Interviewer: The target is TsaE, a tRNA threonylcarbamoyladenosine biosynthesis protein from Campylobacter.

Target sequence: MKKQFILNENELNELIKELPLNGVIILQGDLASGKTTLCKKIAQFLGKNENLSSPTFALMQDYGDLYHYDLYRIDCDEIMLNGLFENFFEDGLHLVEWGDEKLIKRLLKYEISVCVVKISLKKNARHYEIEKR

Starting minibinder: SQARFERLLSELKAFLDPFRRESRRANRRARARAALLRGRGEHGAADRFEREYRARSQEERRGFRARIRPFVLLIDRV

Co-folded model of the target and the binder:
């Protein structure tokens, strides 16, 4: 099922209310499209610390039952080799910046729920497309 | 084969369930403690507690991942 929104940053709660609270959310979009901003807003909505930042070097930050990944510099094969993939089995919400189709297919093989959010820039707003896989 | 895949996946899930339940309970307790500290105005103490909890959780998660890895290696081949 796909849903689309055209929203300003202060309207993101409308989008977040439609997102799963458990499983994996893959965030896709070009640099500066708003992936990290959405992750911060999701964390805020869940009552987490608003100082959430991209875990670029660490690849993943653990906030208890919320996990934030930045996979820009790494591919799915490296995730499997370094043992990071196994963390997706932890209960909670997994926010994955830069997750690709190879990762999505592998998660689905293990029956892990996946939701993909595609973010693109529009003139004075951002376009969000949600697809539950 | 599909039957072997389904058996291995089922075994993984049975292994995961009790660990995930305990993880959920521990996370709820940690959230409640941090929220209590912040409600008292003790924001520095809450931040320190959350950092320490995350450090301990990272160590525990490494052990969890190591225990999951044999399942993933077997299932990935099927």

All structures and binding outcomes here are computed predictions, not measurements.

How does a binder mutant with F19K and V72N fare?

Designer: Predicted binding is far weaker, so the starting design remains the baseline. In it, binder Val72 on helix 2 rests against target Phe89 and hydrogen-bonds through its backbone to Tyr110, while binder Phe19 on helix 1 only grazes target Glu90. The mutant cannot be placed reliably on the target. A polar asparagine may sit badly among those aromatic rings, but either change could be responsible.

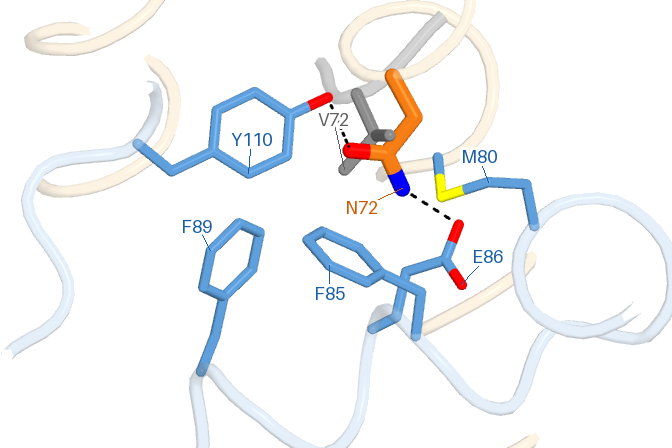
V72N is shown near target Phe85, Phe89 and Tyr110, with the old side chain gray, the new one orange and target residues blue. Throughout, dashed lines are the polar contacts of just the one model drawn; the description keeps to bonds found in a majority of the models.

Interviewer: What about F64I, on helix 2?

Designer: It ranks about the same, and the baseline stays. Binder Phe64 lies against target Phe89 and Glu90, whereas isoleucine makes no lasting contact. Gains elsewhere, including a hydrogen bond from binder Gln58 to the backbone of target Asp62, may compensate.

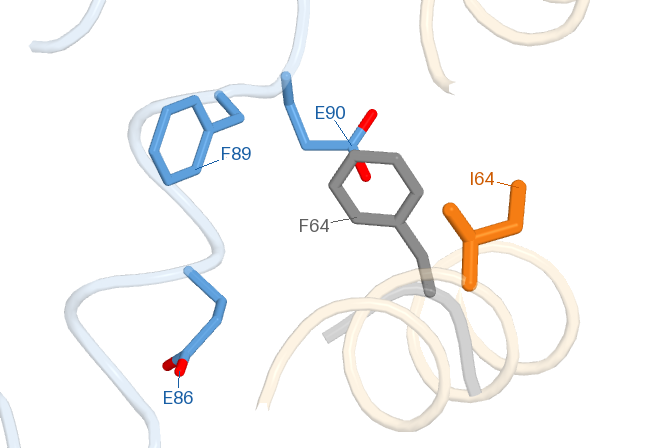
F64I is shown with target Glu86, Phe89 and Glu90.

Interviewer: And D76E, near the end of that helix?

Designer: This change is predicted to improve binding and enters the baseline. Binder Asp76 has just a salt bridge to target Arg106. Glutamate keeps it, adds another to Lys109, hydrogen-bonds to Tyr110 and nestles against Met80 and Arg106. The extra methylene probably brings the acid within reach of both positive charges, although binder Val72 loses its backbone bond to target Tyr110.

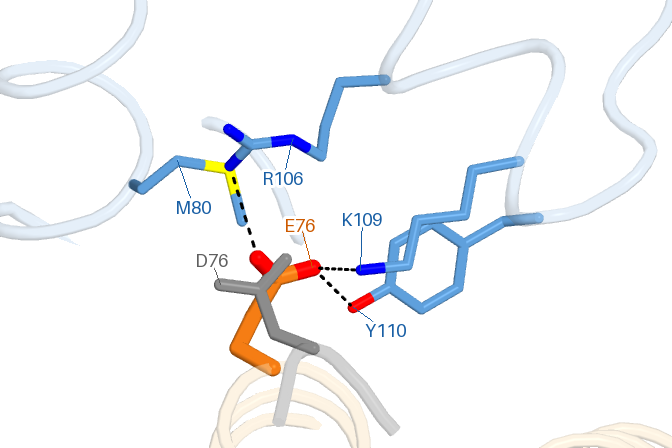
D76E appears among target Met80, Arg106, Lys109 and Tyr110.

Interviewer: What happens with R20K and E76Q?

Designer: The modelled interaction gets weaker, so neither is kept. On helix 1, binder Lys20 preserves arginine's salt bridge to target Asp91. Binder Gln76 still touches target Met80 but loses its links to Arg106, Lys109 and Tyr110. That points to the missing negative charge, though the pair cannot prove it.

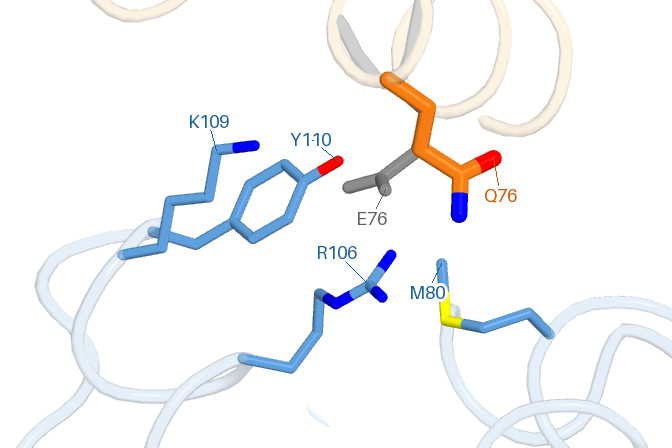
E76Q is drawn with target Met80, Arg106, Lys109 and Tyr110.

Interviewer: How about N27R on helix 1 with R61K on helix 2?

Designer: Predicted affinity is much higher, and this mutant becomes the baseline. Binder Asn27 has no stable partner, but arginine bridges to target Asp65 and Asp91, two acidic loop residues. Binder Lys61 retains Arg61's salt bridge to target Asp62 and hydrogen-bonds to Tyr67 and the Gly64 backbone. A bridge from binder Arg54 to target Glu50 disappears. Both the added charge and lysine's fit could contribute.

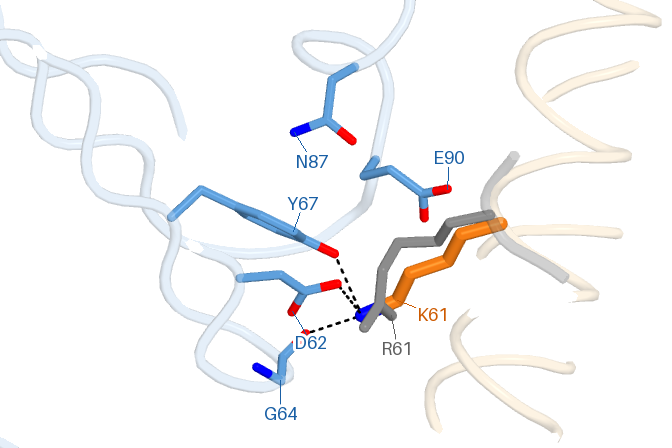
R61K is shown beside target Asp62, Gly64, Tyr67 and Glu90.

Interviewer: What do L16V and I68V do?

Designer: They rank better together, and both are carried forward. The smaller side chains keep the same partners: binder Val16 meets target Phe89, and binder Val68 meets target Glu86 and Phe89. Binder Arg20 gains hydrogen bonds to target Asn22 and the Glu90 backbone, while binder Arg65 trades a hydrogen bond to target Asn87 for a salt bridge to Glu90. Less bulk may let the helices settle more comfortably around Phe89.

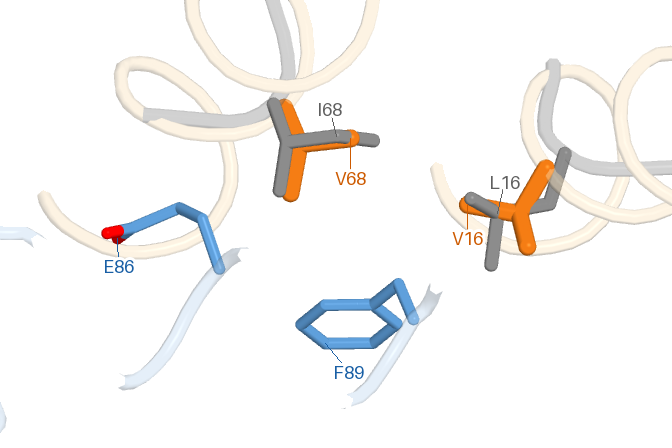
I68V and L16V are shown with target Glu86 and Phe89.

Interviewer: And R24K with F64W?

Designer: The pair is predicted to impair binding and is dropped. Binder Arg24 forms a salt bridge with target Asp91, which the shorter lysine scarcely reaches. Tryptophan keeps phenylalanine's contacts with target Phe89 and Glu90, but binder Arg65 loses its bridge to Glu90. The cost could come from reduced reach, a bulkier ring or both.

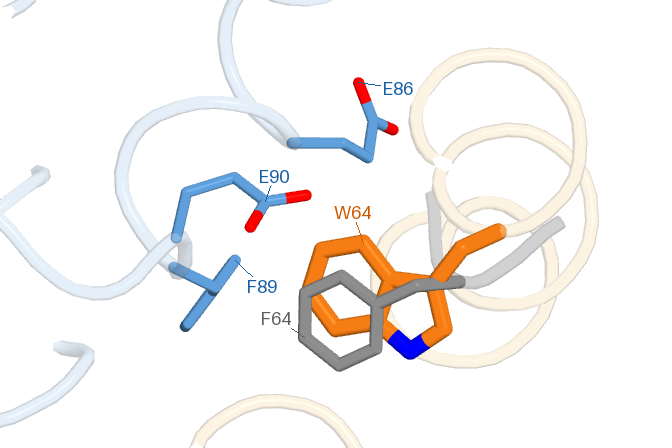
F64W appears next to target Glu86, Phe89 and Glu90.

Interviewer: What is the effect of E11Q, on helix 1?

Designer: Predicted binding is essentially unchanged, so binder Glu11 stays. Neither side chain engages the target consistently, which probably explains why the charge matters little.

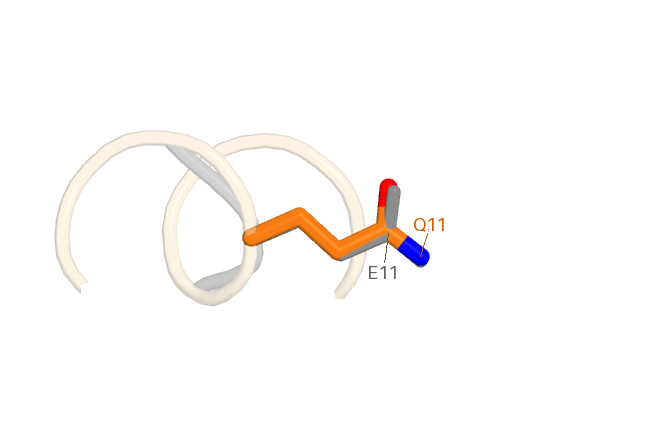
E11Q is shown with no target residue near enough to draw.

Interviewer: How does R20L with K61R compare?

Designer: It ranks worse, and the baseline holds. Binder Leu20 touches target Glu90 and Asp91 but cannot make arginine's salt bridge or hydrogen bonds. Binder Arg61 makes the same contacts as lysine, though nearby Gln58 loses its hydrogen bond to target Asp62. A greasy side chain against a polar loop is a plausible cause, but K61R may share the blame.

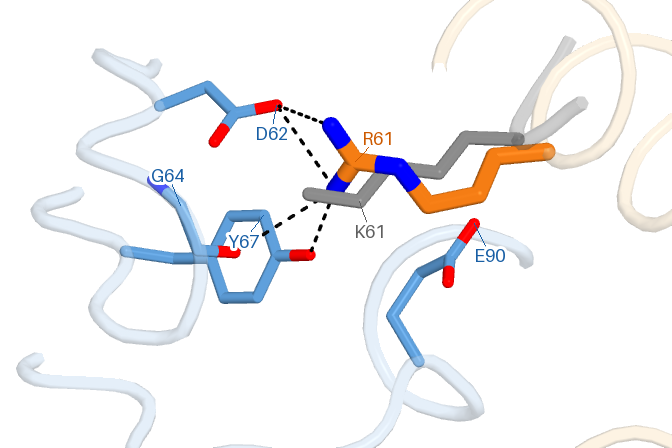
K61R is drawn with target Asp62, Gly64, Tyr67 and Glu90.

Interviewer: And R20Q alone?

Designer: Predicted affinity is about level, and the baseline keeps arginine. Glutamine gives up the salt bridge to target Asp91 and the bonds to Asn22 and Glu90, yet still leans on Asp91 and hydrogen-bonds to the Phe89 backbone. Charge seems dispensable here, perhaps because binder Arg24 and Arg27 already pair with Asp91.

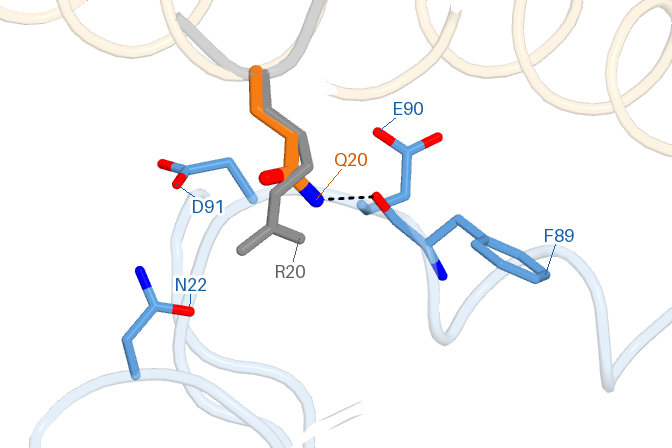
R20Q is shown with target Asn22, Phe89, Glu90 and Asp91.

Interviewer: What about F5Y and K13R, early in helix 1?

Designer: The ranking hardly moves, and neither is adopted. Like phenylalanine, binder Tyr5 lies against target Lys109, and it adds a hydrogen bond to that residue's backbone. Binder Arg13 loses lysine's salt bridge to target Glu111 and only brushes the surface. The effects may cancel, or both may be small.

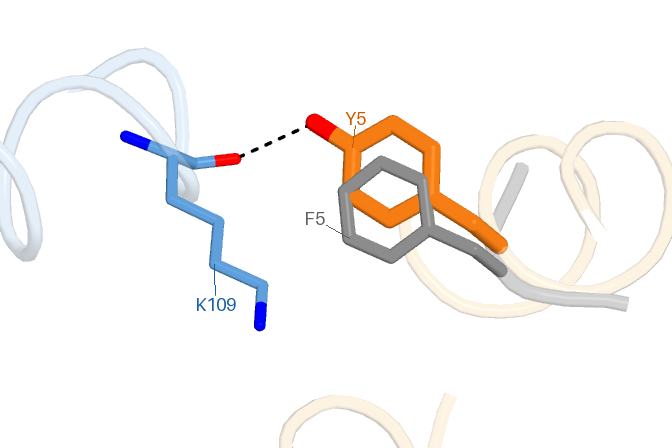
F5Y appears beside target Lys109.

Interviewer: Suppose R7E accompanies R20Q?

Designer: The modelled interaction is about as strong, leaving the baseline in place. Binder position 7 has no persistent target contact with either charge, and binder Gln20 again holds the backbone of target Phe89 without a salt bridge to Asp91.

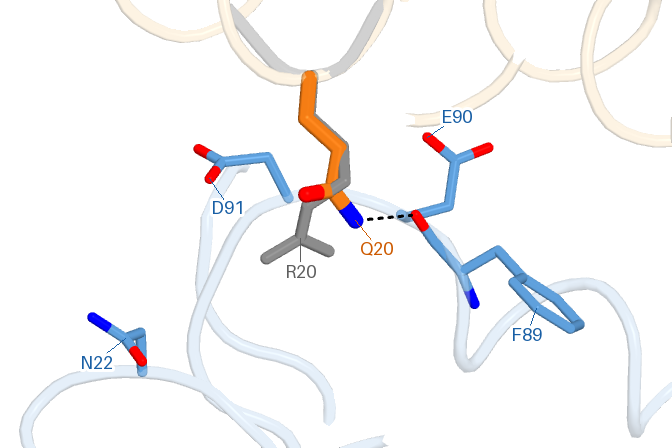
R20Q is drawn among target Asn22, Phe89, Glu90 and Asp91.

Interviewer: What comes of R27Y with F64Q?

Designer: This mutant ranks alongside the baseline and does not replace it. Binder Tyr27 loses both of arginine's salt bridges but hydrogen-bonds to target Lys48 and lies across Gly64 and Asp65. Binder Gln64 gives up the ring's packing against target Phe89 and Glu90, while binder Phe19 now settles against Glu90. The new contacts may offset the losses.

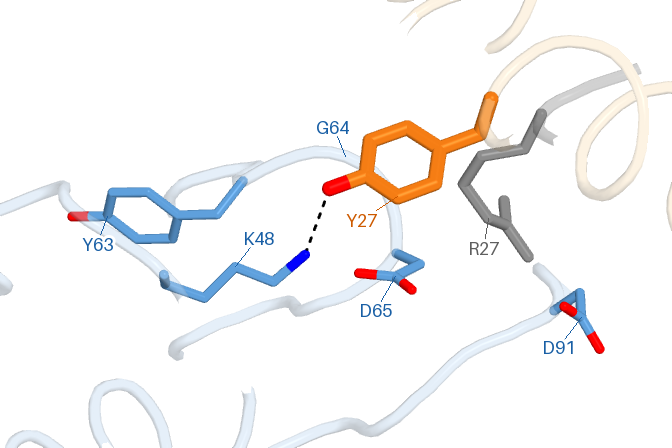
R27Y is shown near target Lys48, Gly64, Asp65 and Asp91.

Interviewer: And K13I with Q58N?

Designer: There is little difference in predicted binding, so neither is kept. Binder Ile13 replaces the salt bridge to target Glu111 with simple packing, and the shorter binder Asn58 loses the hydrogen bond to target Asp62. Neither polar link appears essential.

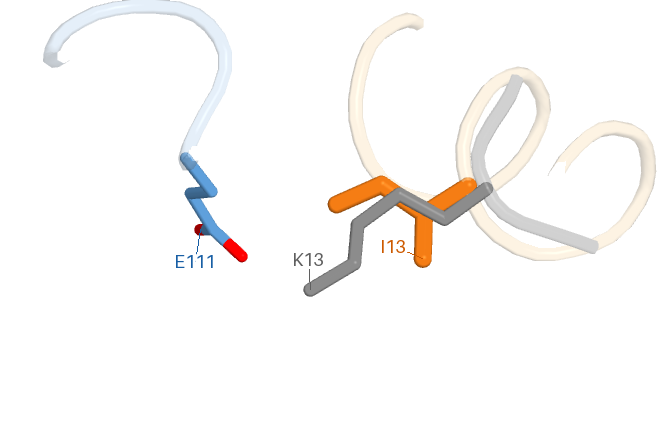
K13I appears beside target Glu111.

Interviewer: How do K13F and F64Y fare?

Designer: Predicted affinity is lower, and the pair is set aside. Binder Phe13 touches target Phe89 in place of lysine's bridge to Glu111. Binder Tyr64 keeps the ring's contacts and adds a hydrogen bond to the Phe89 backbone, but binder Val72 loses touch with Phe89. Since other mutants tolerate losing that bridge, crowding around Phe89 seems likelier, and either change could cause it.

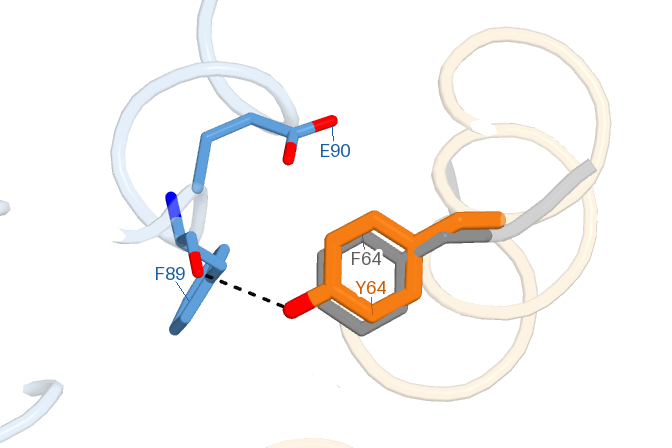
F64Y is shown with target Phe89 and Glu90.

Interviewer: What about K13S with R20Q?

Designer: Predicted binding stays much the same, as does the baseline. Binder Ser13 has no regular partner, and Gln20 keeps its bond to the backbone of target Phe89. The salt bridges from these positions to target Glu111 and Asp91 seem expendable even together.

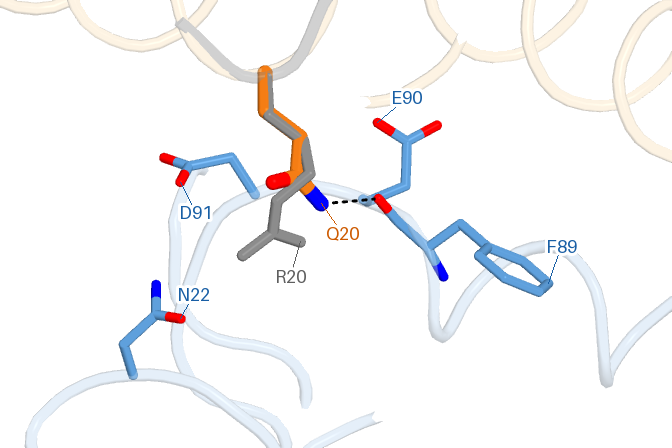
R20Q appears with target Asn22, Phe89, Glu90 and Asp91.

Interviewer: Which design ranks best overall?

Designer: The one carrying L16V, N27R, R61K, I68V and D76E. Its predicted binding is far stronger than that of the start, and its interface is modelled with confidence.

Its sequence: SQARFERLLSELKAFVDPFRRESRRARRRARARAALLRGRGEHGAADRFEREYRARSQEEKRGFRARVRPFVLLIERV

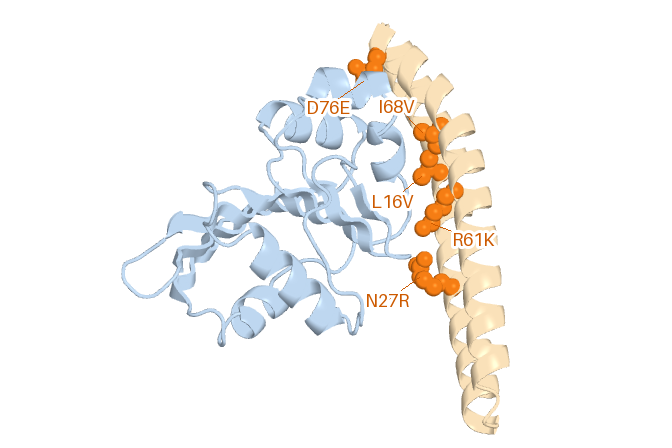
The whole final complex shows the target in pale blue, the binder in pale orange and side chains that differ from the start as orange spheres.

Interviewer: So what does this target want from a binder?

Designer: The predictions favor modestly sized hydrophobic side chains around target Phe89 and Tyr110, supplied by binder Leu9, Leu12, Val16, Val68, Val72 and Ile75. At one edge they favor glutamate at binder position 76, reaching target Arg106 and Lys109, the only gain traced to a single change.

The target's acidic residues are best met by positive ones: binder Arg24, Arg27 and Arg31 near target Asp91 and Asp65, binder Lys61 at target Asp62, and binder Arg65 and Arg69 at target Glu90 and Glu86. Binder position 20 accepts arginine or glutamine, position 27 tolerates tyrosine alongside F64Q, and positions 7, 11 and 13 allow some freedom.

The changes to avoid are inferred from pairs, so each is less certain: a polar residue at binder position 72, a neutral one at 76, leucine at 20, shorter reach at 24, and extra aromatic bulk around target Phe89.